Researcher: The target is an ASCH domain-containing protein from Alphaproteobacteria.

Target sequence: MVAYNFKPRFVEPIALGAKAQTIRAHRGITNQGRHARPGEPLQLYTGMRTRHCKLIGRTTCESVDRIVLTLPSLAQRPSVILTNSAGTVIEDTDDPGKLDAFARRDGFRDFDDMAAFWRAEHPDVWVFSGVVIRWPPFQNLDALDPARAA

Starting minibinder: MSEFMRNNRDLMRRLSRRPAEVPGALFELMGDDPEVRRLNAKWAAIQAEFGRKFRAAEGASEEEKDRLLNELAQAAADLMNEAFRVYEEELAK

The predicted pose of the binder on its target:
């Protein structure tokens, strides 16, 4: 069982099933824990390790793929490359429409929104290497109701 | 085509969809520049370190091999971000 924390902006998209993936930096076994593996239970929280911690939902890890995310620079267009656990490239794109679609699947309005978020969270990063953890979309409307989520 | 680009083309392509464009523009701008030599030396050191680690892990579990690959991917991304910073600073002049 692996728990992941989410900023408040992602609670609604997750609880409505619009966001069914998360992009995370690489983790080690000893110092940062590990990422989920396919088939493992996931617990999705907001406000983890605070008194405002709330469960958004429980689901099951469907896949974990490697990502290389290249952000916009003065001379370089952005791109996404996804590689599965077998080493096969399953997506490799710099097309603006496909980048927008990828960003929307991750809970952003479009790729510009994602890039701005990434710049704020990862200053001085133009190339982000990590993983994409996916789960089957689910709905948990109770997580959106303050009276029921309390 | 600079030595950095020739020596690191496949890694740059894996880490960035446009490795030839960014490193190439950097090398054309900088030529035989100490920063390019420094970045190449760092890359050579990374390759040597991970070469030893992968050889030592030949009989290791798939989990350990994945961990080493992730560590290499992160080290290469860090070097690419260093190269992007140099490139961005030169373009801003």
């Amino acid at each position: 069982m692996v728990a992941y924390n989410f900023k408040p902006r992602f609670v609604e998209p997750i609880a409505l099933g619009a966001k069914a993936q998360t992009i995370r930096a690489h983790r080690g076994i000893t110092n940062q824990g590990r990422h989920a593996r396919p088939g493992e239970p996931l617990q999705l929280y907001t406000g983890m390790r605070t008194r405002h911690c709330k469960l958004i939902g429980r689901t099951t890890c469907e896949s974990v793929d490697r990502i290389v995310l290249t952000l916009p620079s003065l001379a370089q267009r952005p791109s996404v490359i996804l590689t599965n656990s077998a080493g096969t490239v399953i997506e490799d794109t710099d097309d603006p429409g496909k980048l927008d679609a990828f960003a929307r699947r991750d809970g952003f309005r479009d790729f510009d929104d994602m890039a701005a978020f990434w710049r704020a969270e990862h200053p001085d990063v133009w190339v982000f290497s990590g993983v994409v953890i996916r789960w089957p979309p689910f709905q948990n409307l109770d997580a959106l109701d303050p009276a029921r989520a309390a | 085509m600079s030595e950095f680009m020739r020596n690191n083309r496949d890694l740059m392509r894996r880490l960035s969809r446009r490795p030839a464009e960014v490193p190439g523009a950097l090398f054309e701008l900088m030529g035989d520049d100490p920063e390019v030599r420094r970045l190449n030396a760092k890359w050579a050191a990374i390759q040597a370190e991970f070469g030893r680690k992968f050889r030592a892990a030949e009989g290791a579990s798939e989990e350990e091999k994945d961990r080493l690959l992730n560590e290499l991917a992160q080290a290469a991304a860090d070097l690419m971000n260093e190269a992007f910073r140099v490139y961005e600073e030169e373009l801003a002049k």

Modeller: All structures and binding effects here are predictions from modelled interfaces, not measurements.

Researcher: In the binder's third helix, methionine 80 rests on target Val127, while Asn81 touches target Val125 and hydrogen-bonds to the backbone of Trp126 and Val127. What about methionine 80 to phenylalanine with asparagine 81 to leucine?

Modeller: Predicted affinity falls sharply, so the starting design remains the reference. No reliable pose emerges. Leucine's side chain cannot form those hydrogen bonds, but either edit could be responsible.

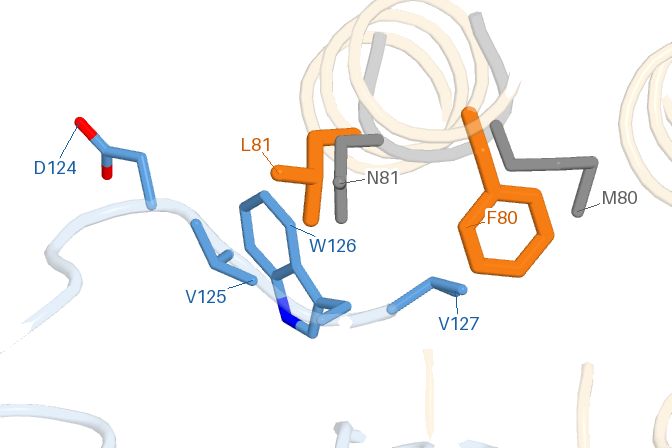
Asparagine 81 to leucine and methionine 80 to phenylalanine, overlaid on the earlier pose near target Trp126 and Val127, with old side chains gray, new ones orange and target residues blue. The close-ups each come from a single predicted structure, whose polar contacts are dashed; a bond that most other predictions lack is treated as absent in the text.

Researcher: And glutamate 21 to histidine, in the first helix, where glutamate grazes target Gln76?

Modeller: Predicted affinity holds level. Histidine finds no lasting contact, suggesting this position contributes little.

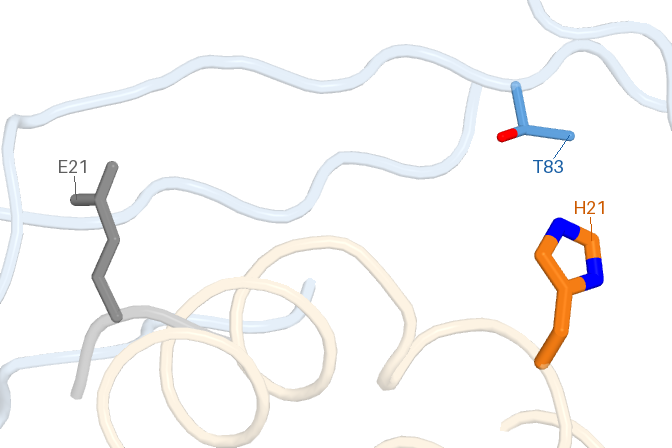
Glutamate 21 to histidine with target Thr83, the old binder overlaid on the new pose.

Researcher: The binder's Phe84, in the third helix, lies against target Gln76, Trp126 and Val127. What does phenylalanine 84 to leucine do?

Modeller: The calculation shows no real preference. Leucine loses Val127 but keeps the others, so a smaller hydrophobic group apparently suffices.

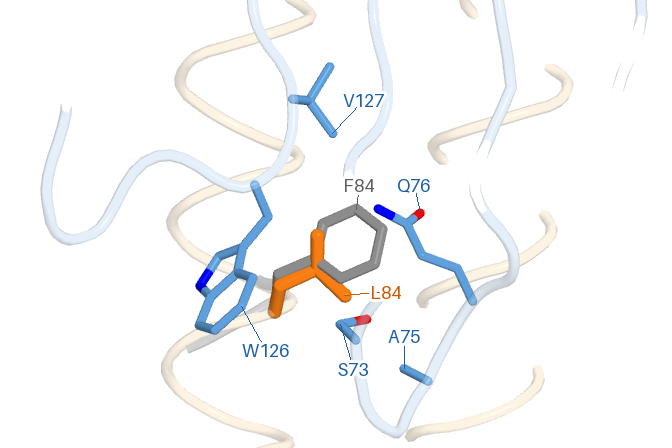
Phenylalanine 84 to leucine beside target Gln76, Trp126 and Val127.

Researcher: How about asparagine 70 to histidine, in the same helix? The asparagine touches target His26 and hydrogen-bonds to target Arg66.

Modeller: Predicted affinity decreases. The mutant's placement is uncertain; perhaps the ring cannot reproduce the amide's hydrogen-bond geometry.

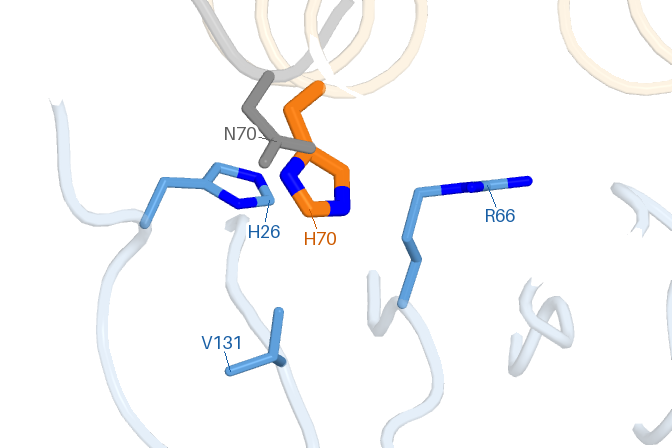
Asparagine 70 to histidine near target His26 and Arg66.

Researcher: What of asparagine 81 to glutamine, where the binder hydrogen-bonds to the target's backbone?

Modeller: It is strongly disfavored by the calculation, and no dependable pose results. Glutamine keeps the amide but is one carbon longer, so reach probably matters.

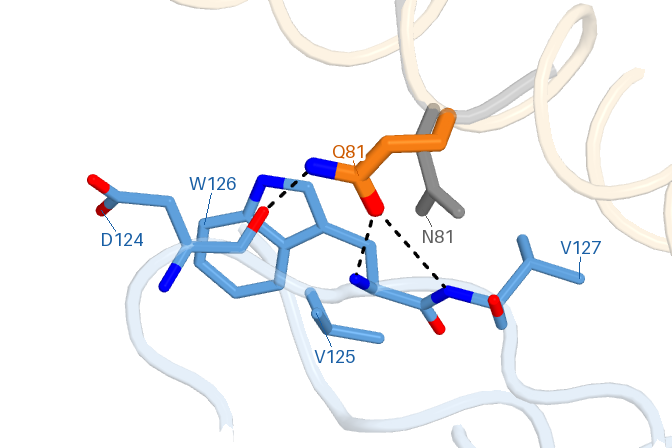
Asparagine 81 to glutamine near target Val125, Trp126 and Val127.

Researcher: In the first helix, leucine 15 brushes target Val68. What happens with leucine 15 to tyrosine?

Modeller: Predicted affinity is about unchanged. Tyrosine settles against Val68 and hydrogen-bonds to target Ser129, possibly gaining only enough to offset taking its hydroxyl out of water.

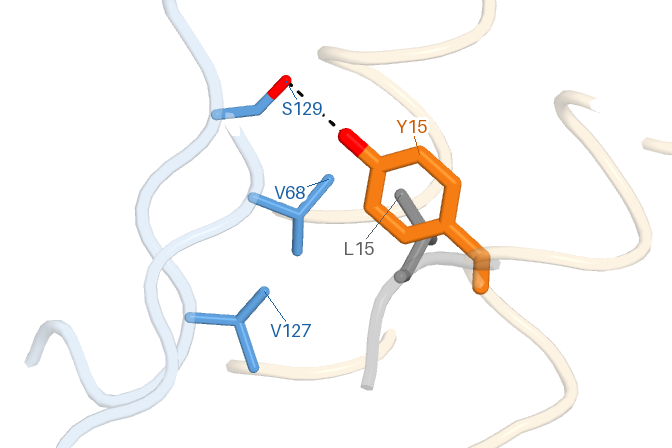
Leucine 15 to tyrosine beside target Val68 and Ser129.

Researcher: And glutamate 21 to glutamine, at that glancing contact with target Gln76?

Modeller: The calculation is indifferent. Like histidine, glutamine has no stable partner, so the charge seems dispensable.

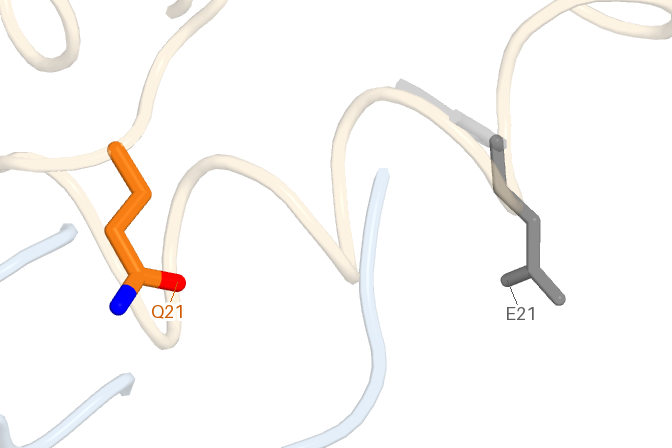
Glutamate 21 to glutamine, with the old binder overlaid on the new pose.

Researcher: What about asparagine 81 to tryptophan, replacing the amide bonded to target Trp126 and Val127?

Modeller: Predicted affinity falls steeply, with no trustworthy pose. Alongside glutamine, this suggests the target's backbone needs a short, precisely placed amide.

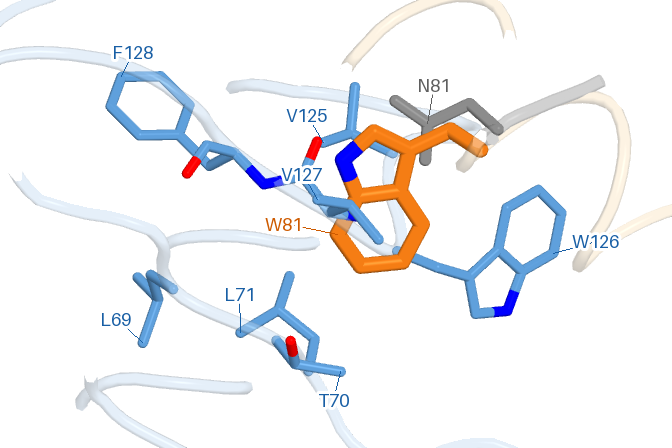
Asparagine 81 to tryptophan, overlaid on the earlier pose near target Trp126, Val127 and Phe128.

Researcher: Valine 22, in the binder's first helix, just reaches target Gln76. How does valine 22 to leucine fare?

Modeller: Predicted affinity rises, and this mutant becomes the reference. Leucine itself makes no persistent contact. Elsewhere, binder Asn70 gains a hydrogen bond to the backbone of target Arg27, binder Ala73 meets target His26, and binder Glu63 loses its salt bridge to target Arg37. The benefit may be indirect, through how the helices sit.

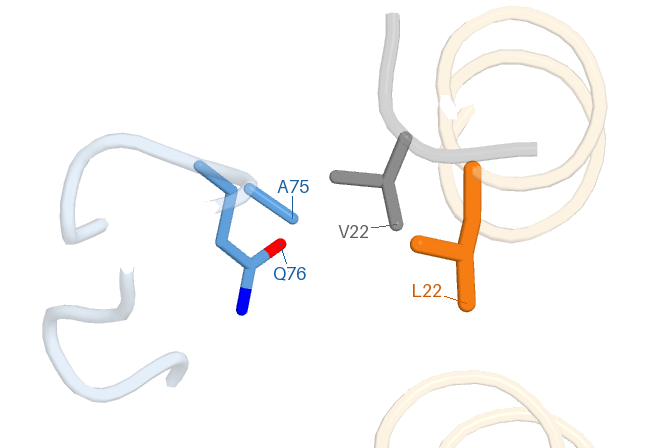
Valine 22 to leucine near target Ala75 and Gln76.

Researcher: And arginine 14 to histidine? That first-helix arginine has no regular target partner.

Modeller: The calculation favors it, so it joins Leu22 in the reference. Histidine lies against target Ile81 and Val89, and binder Tyr87 picks up target Leu74. A compact ring plausibly suits that hydrophobic patch better than a long, charged chain.

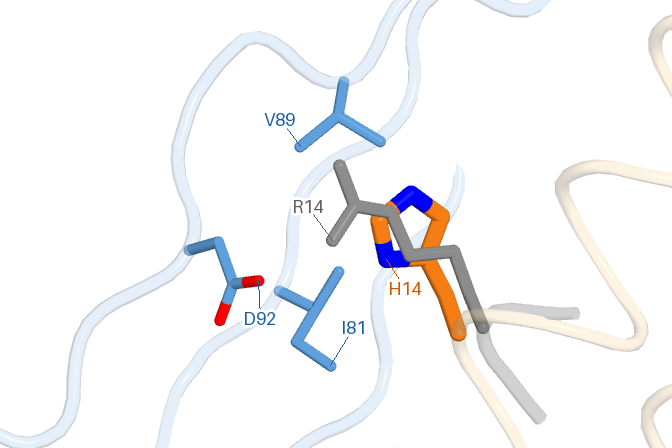
Arginine 14 to histidine beside target Ile81, Val89 and Asp92.

Researcher: What about alanine 20 to histidine with leucine 22 to asparagine? In that helix, the alanine has no lasting contact, and the leucine skims target Ala75 and Gln76.

Modeller: Together they decrease predicted affinity. Neither new residue engages the target, and the binder shifts: its Arg17 reaches target Ile81, but its His14 leaves Ile81 and Val89, and its Leu69 leaves target Arg66. That lost packing may explain the result, though neither edit can be singled out.

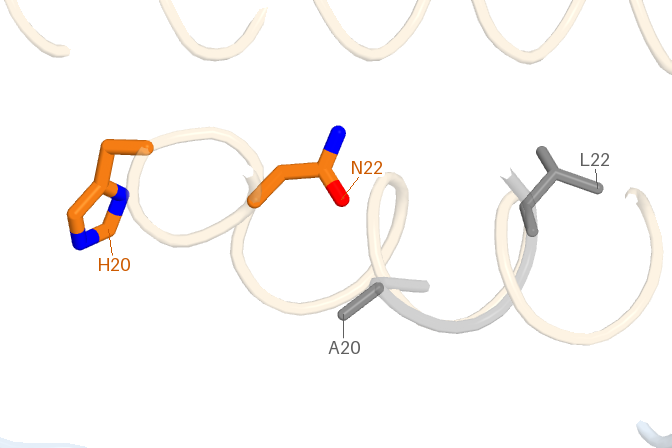
Leucine 22 to asparagine and alanine 20 to histidine, with the old binder overlaid on the new pose.

Researcher: In the third helix, leucine 69 leans on target Arg66. What does leucine 69 to phenylalanine give?

Modeller: Predicted affinity falls. The ring still meets Arg66, while binder Asn81 and Glu88 add packing on target Val125 and Leu74, respectively. The contacts do not explain the decrease.

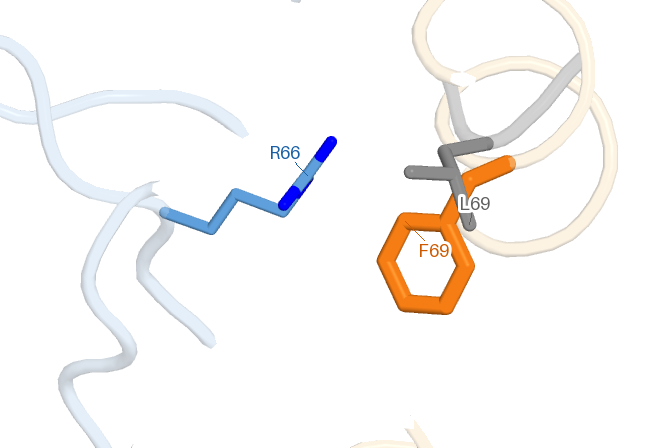
Leucine 69 to phenylalanine beside target Arg66.

Researcher: And nearby, glutamate 71 to glycine, where glutamate grazes target Ile29?

Modeller: Predicted affinity hardly moves. The faint contact persists and binder Asn81 gains packing on target Val125. The glutamate side chain appears unnecessary.

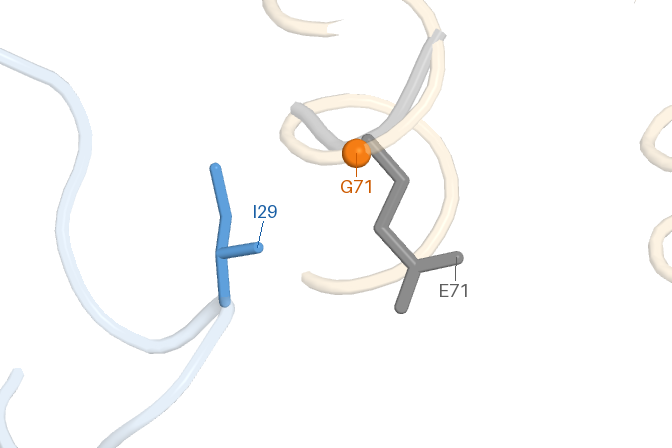
Glutamate 71 to glycine near target Ile29.

Researcher: How about asparagine 8 to tyrosine with leucine 69 to phenylalanine? The first-helix asparagine has no stable contact, and the leucine rests on target Arg66.

Modeller: Predicted affinity increases greatly, and both edits enter the reference. Tyrosine has no steady target partner, but phenylalanine now touches target Ala86 and Gly87 as well as Arg66. Binder Asn7 also meets Gly87 and hydrogen-bonds to target Thr88 and the Ala86 backbone. Meanwhile, binder His14, Asn70 and Ala73 lose target Ile81, Arg27 and His26, respectively. Since phenylalanine alone is disfavored, tyrosine may help seat the binder against this loop, although its effect alone is unknown.

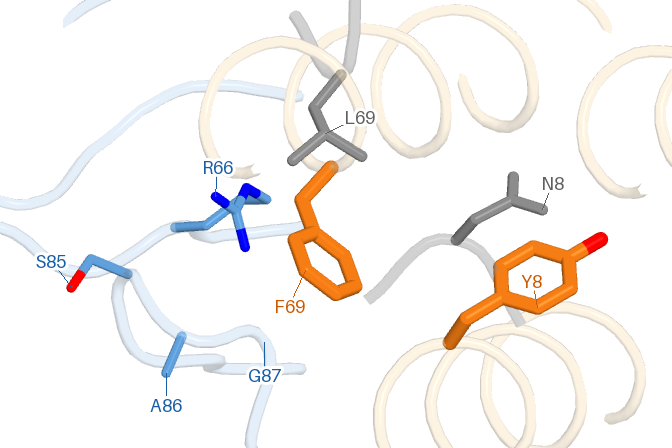
Leucine 69 to phenylalanine and asparagine 8 to tyrosine, with target Arg66, Ala86 and Gly87.

Researcher: What of leucine 11 to tyrosine? This first-helix leucine lightly touches target Ile81, Thr83 and Val89.

Modeller: The calculation strongly disfavors it. Tyrosine holds no contact, and the binder moves: its Asn7 loses the loop, while its Met1, Met5 and Tyr8 land on target Ala75, Gln76 and Val127. The larger ring probably does not fit the previous arrangement.

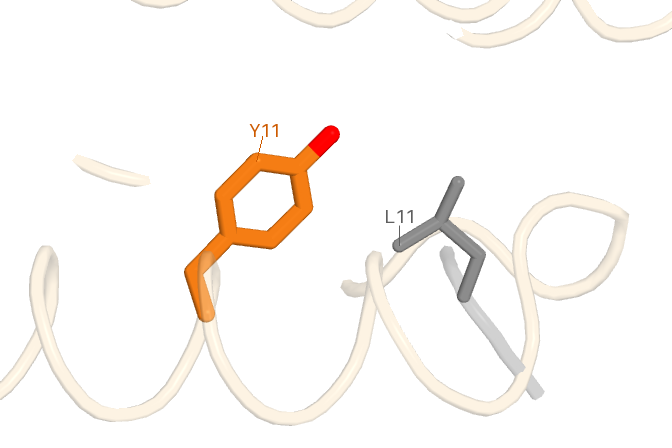
Leucine 11 to tyrosine, with the old binder overlaid on the new pose.

Researcher: And asparagine 70 to glutamate, where the amide touches target His26 and hydrogen-bonds to target Arg66?

Modeller: There is a large fall in predicted affinity. Glutamate keeps His26 but loses the bond to Arg66, despite their opposite charges. Binder Asp66 loses its backbone hydrogen bond to that arginine, binder Ala73 its packing there, and binder Phe69 its contact with target Ala86. As with histidine, asparagine's geometry seems hard to replace.

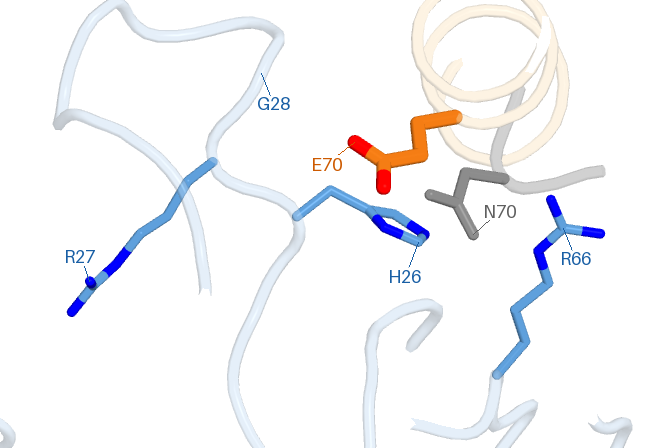
Asparagine 70 to glutamate near target His26 and Arg66.

Researcher: What about alanine 20 to glycine, at a first-helix position without a regular target contact?

Modeller: Predicted affinity stays much the same, and the reference stands. Glycine has no partner either, so the methyl group likely matters little.

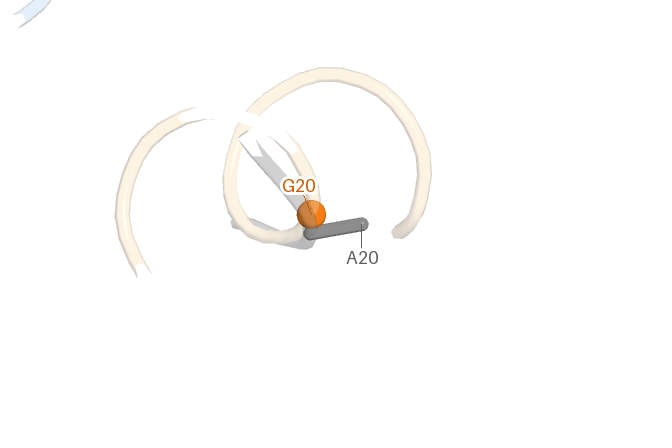
Alanine 20 to glycine in close-up.

Researcher: Which design comes out best overall?

Modeller: The one carrying valine 22 to leucine, arginine 14 to histidine, asparagine 8 to tyrosine and leucine 69 to phenylalanine. Its predicted affinity is far above the start's, and its interface is confidently modelled.

Final sequence: MSEFMRNYRDLMRHLSRRPAELPGALFELMGDDPEVRRLNAKWAAIQAEFGRKFRAAEGASEEEKDRLFNELAQAAADLMNEAFRVYEEELAK

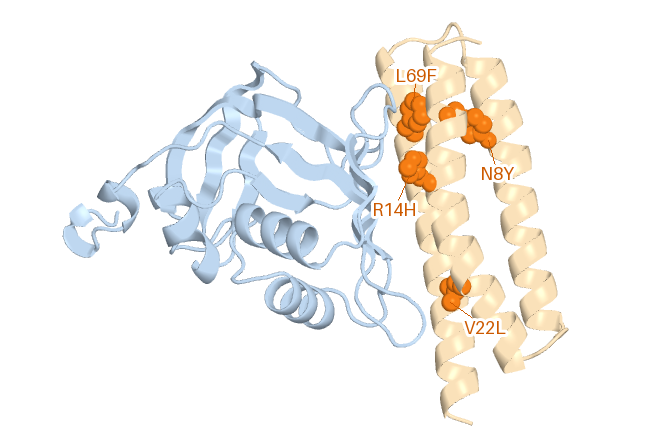
The final complex, with the target pale blue, the binder pale orange and side chains that differ from the start as orange spheres.

Researcher: What does this target want from a binder?

Modeller: The predictions favor keeping asparagine at binder position 81, for the backbone of target Trp126 and Val127, and at 70, for target His26 and Arg66. Binder Met80 and Phe84 supply hydrophobic packing around target Val127, with leucine tolerated at 84.

On the first helix, they favor Leu22 and His14, the latter ending up against target Val89 and hydrogen-bonded to target Asp92, which also forms salt bridges with binder Arg17 and Arg18. Binder Tyr8 and Phe69 are favored as a pair, with Asn7 and Phe69 engaging the target loop around Gly87.

The calculations argue against replacing Asn70 or Asn81, putting tyrosine at 11, combining His20 with Asn22, or adding Phe69 without Tyr8.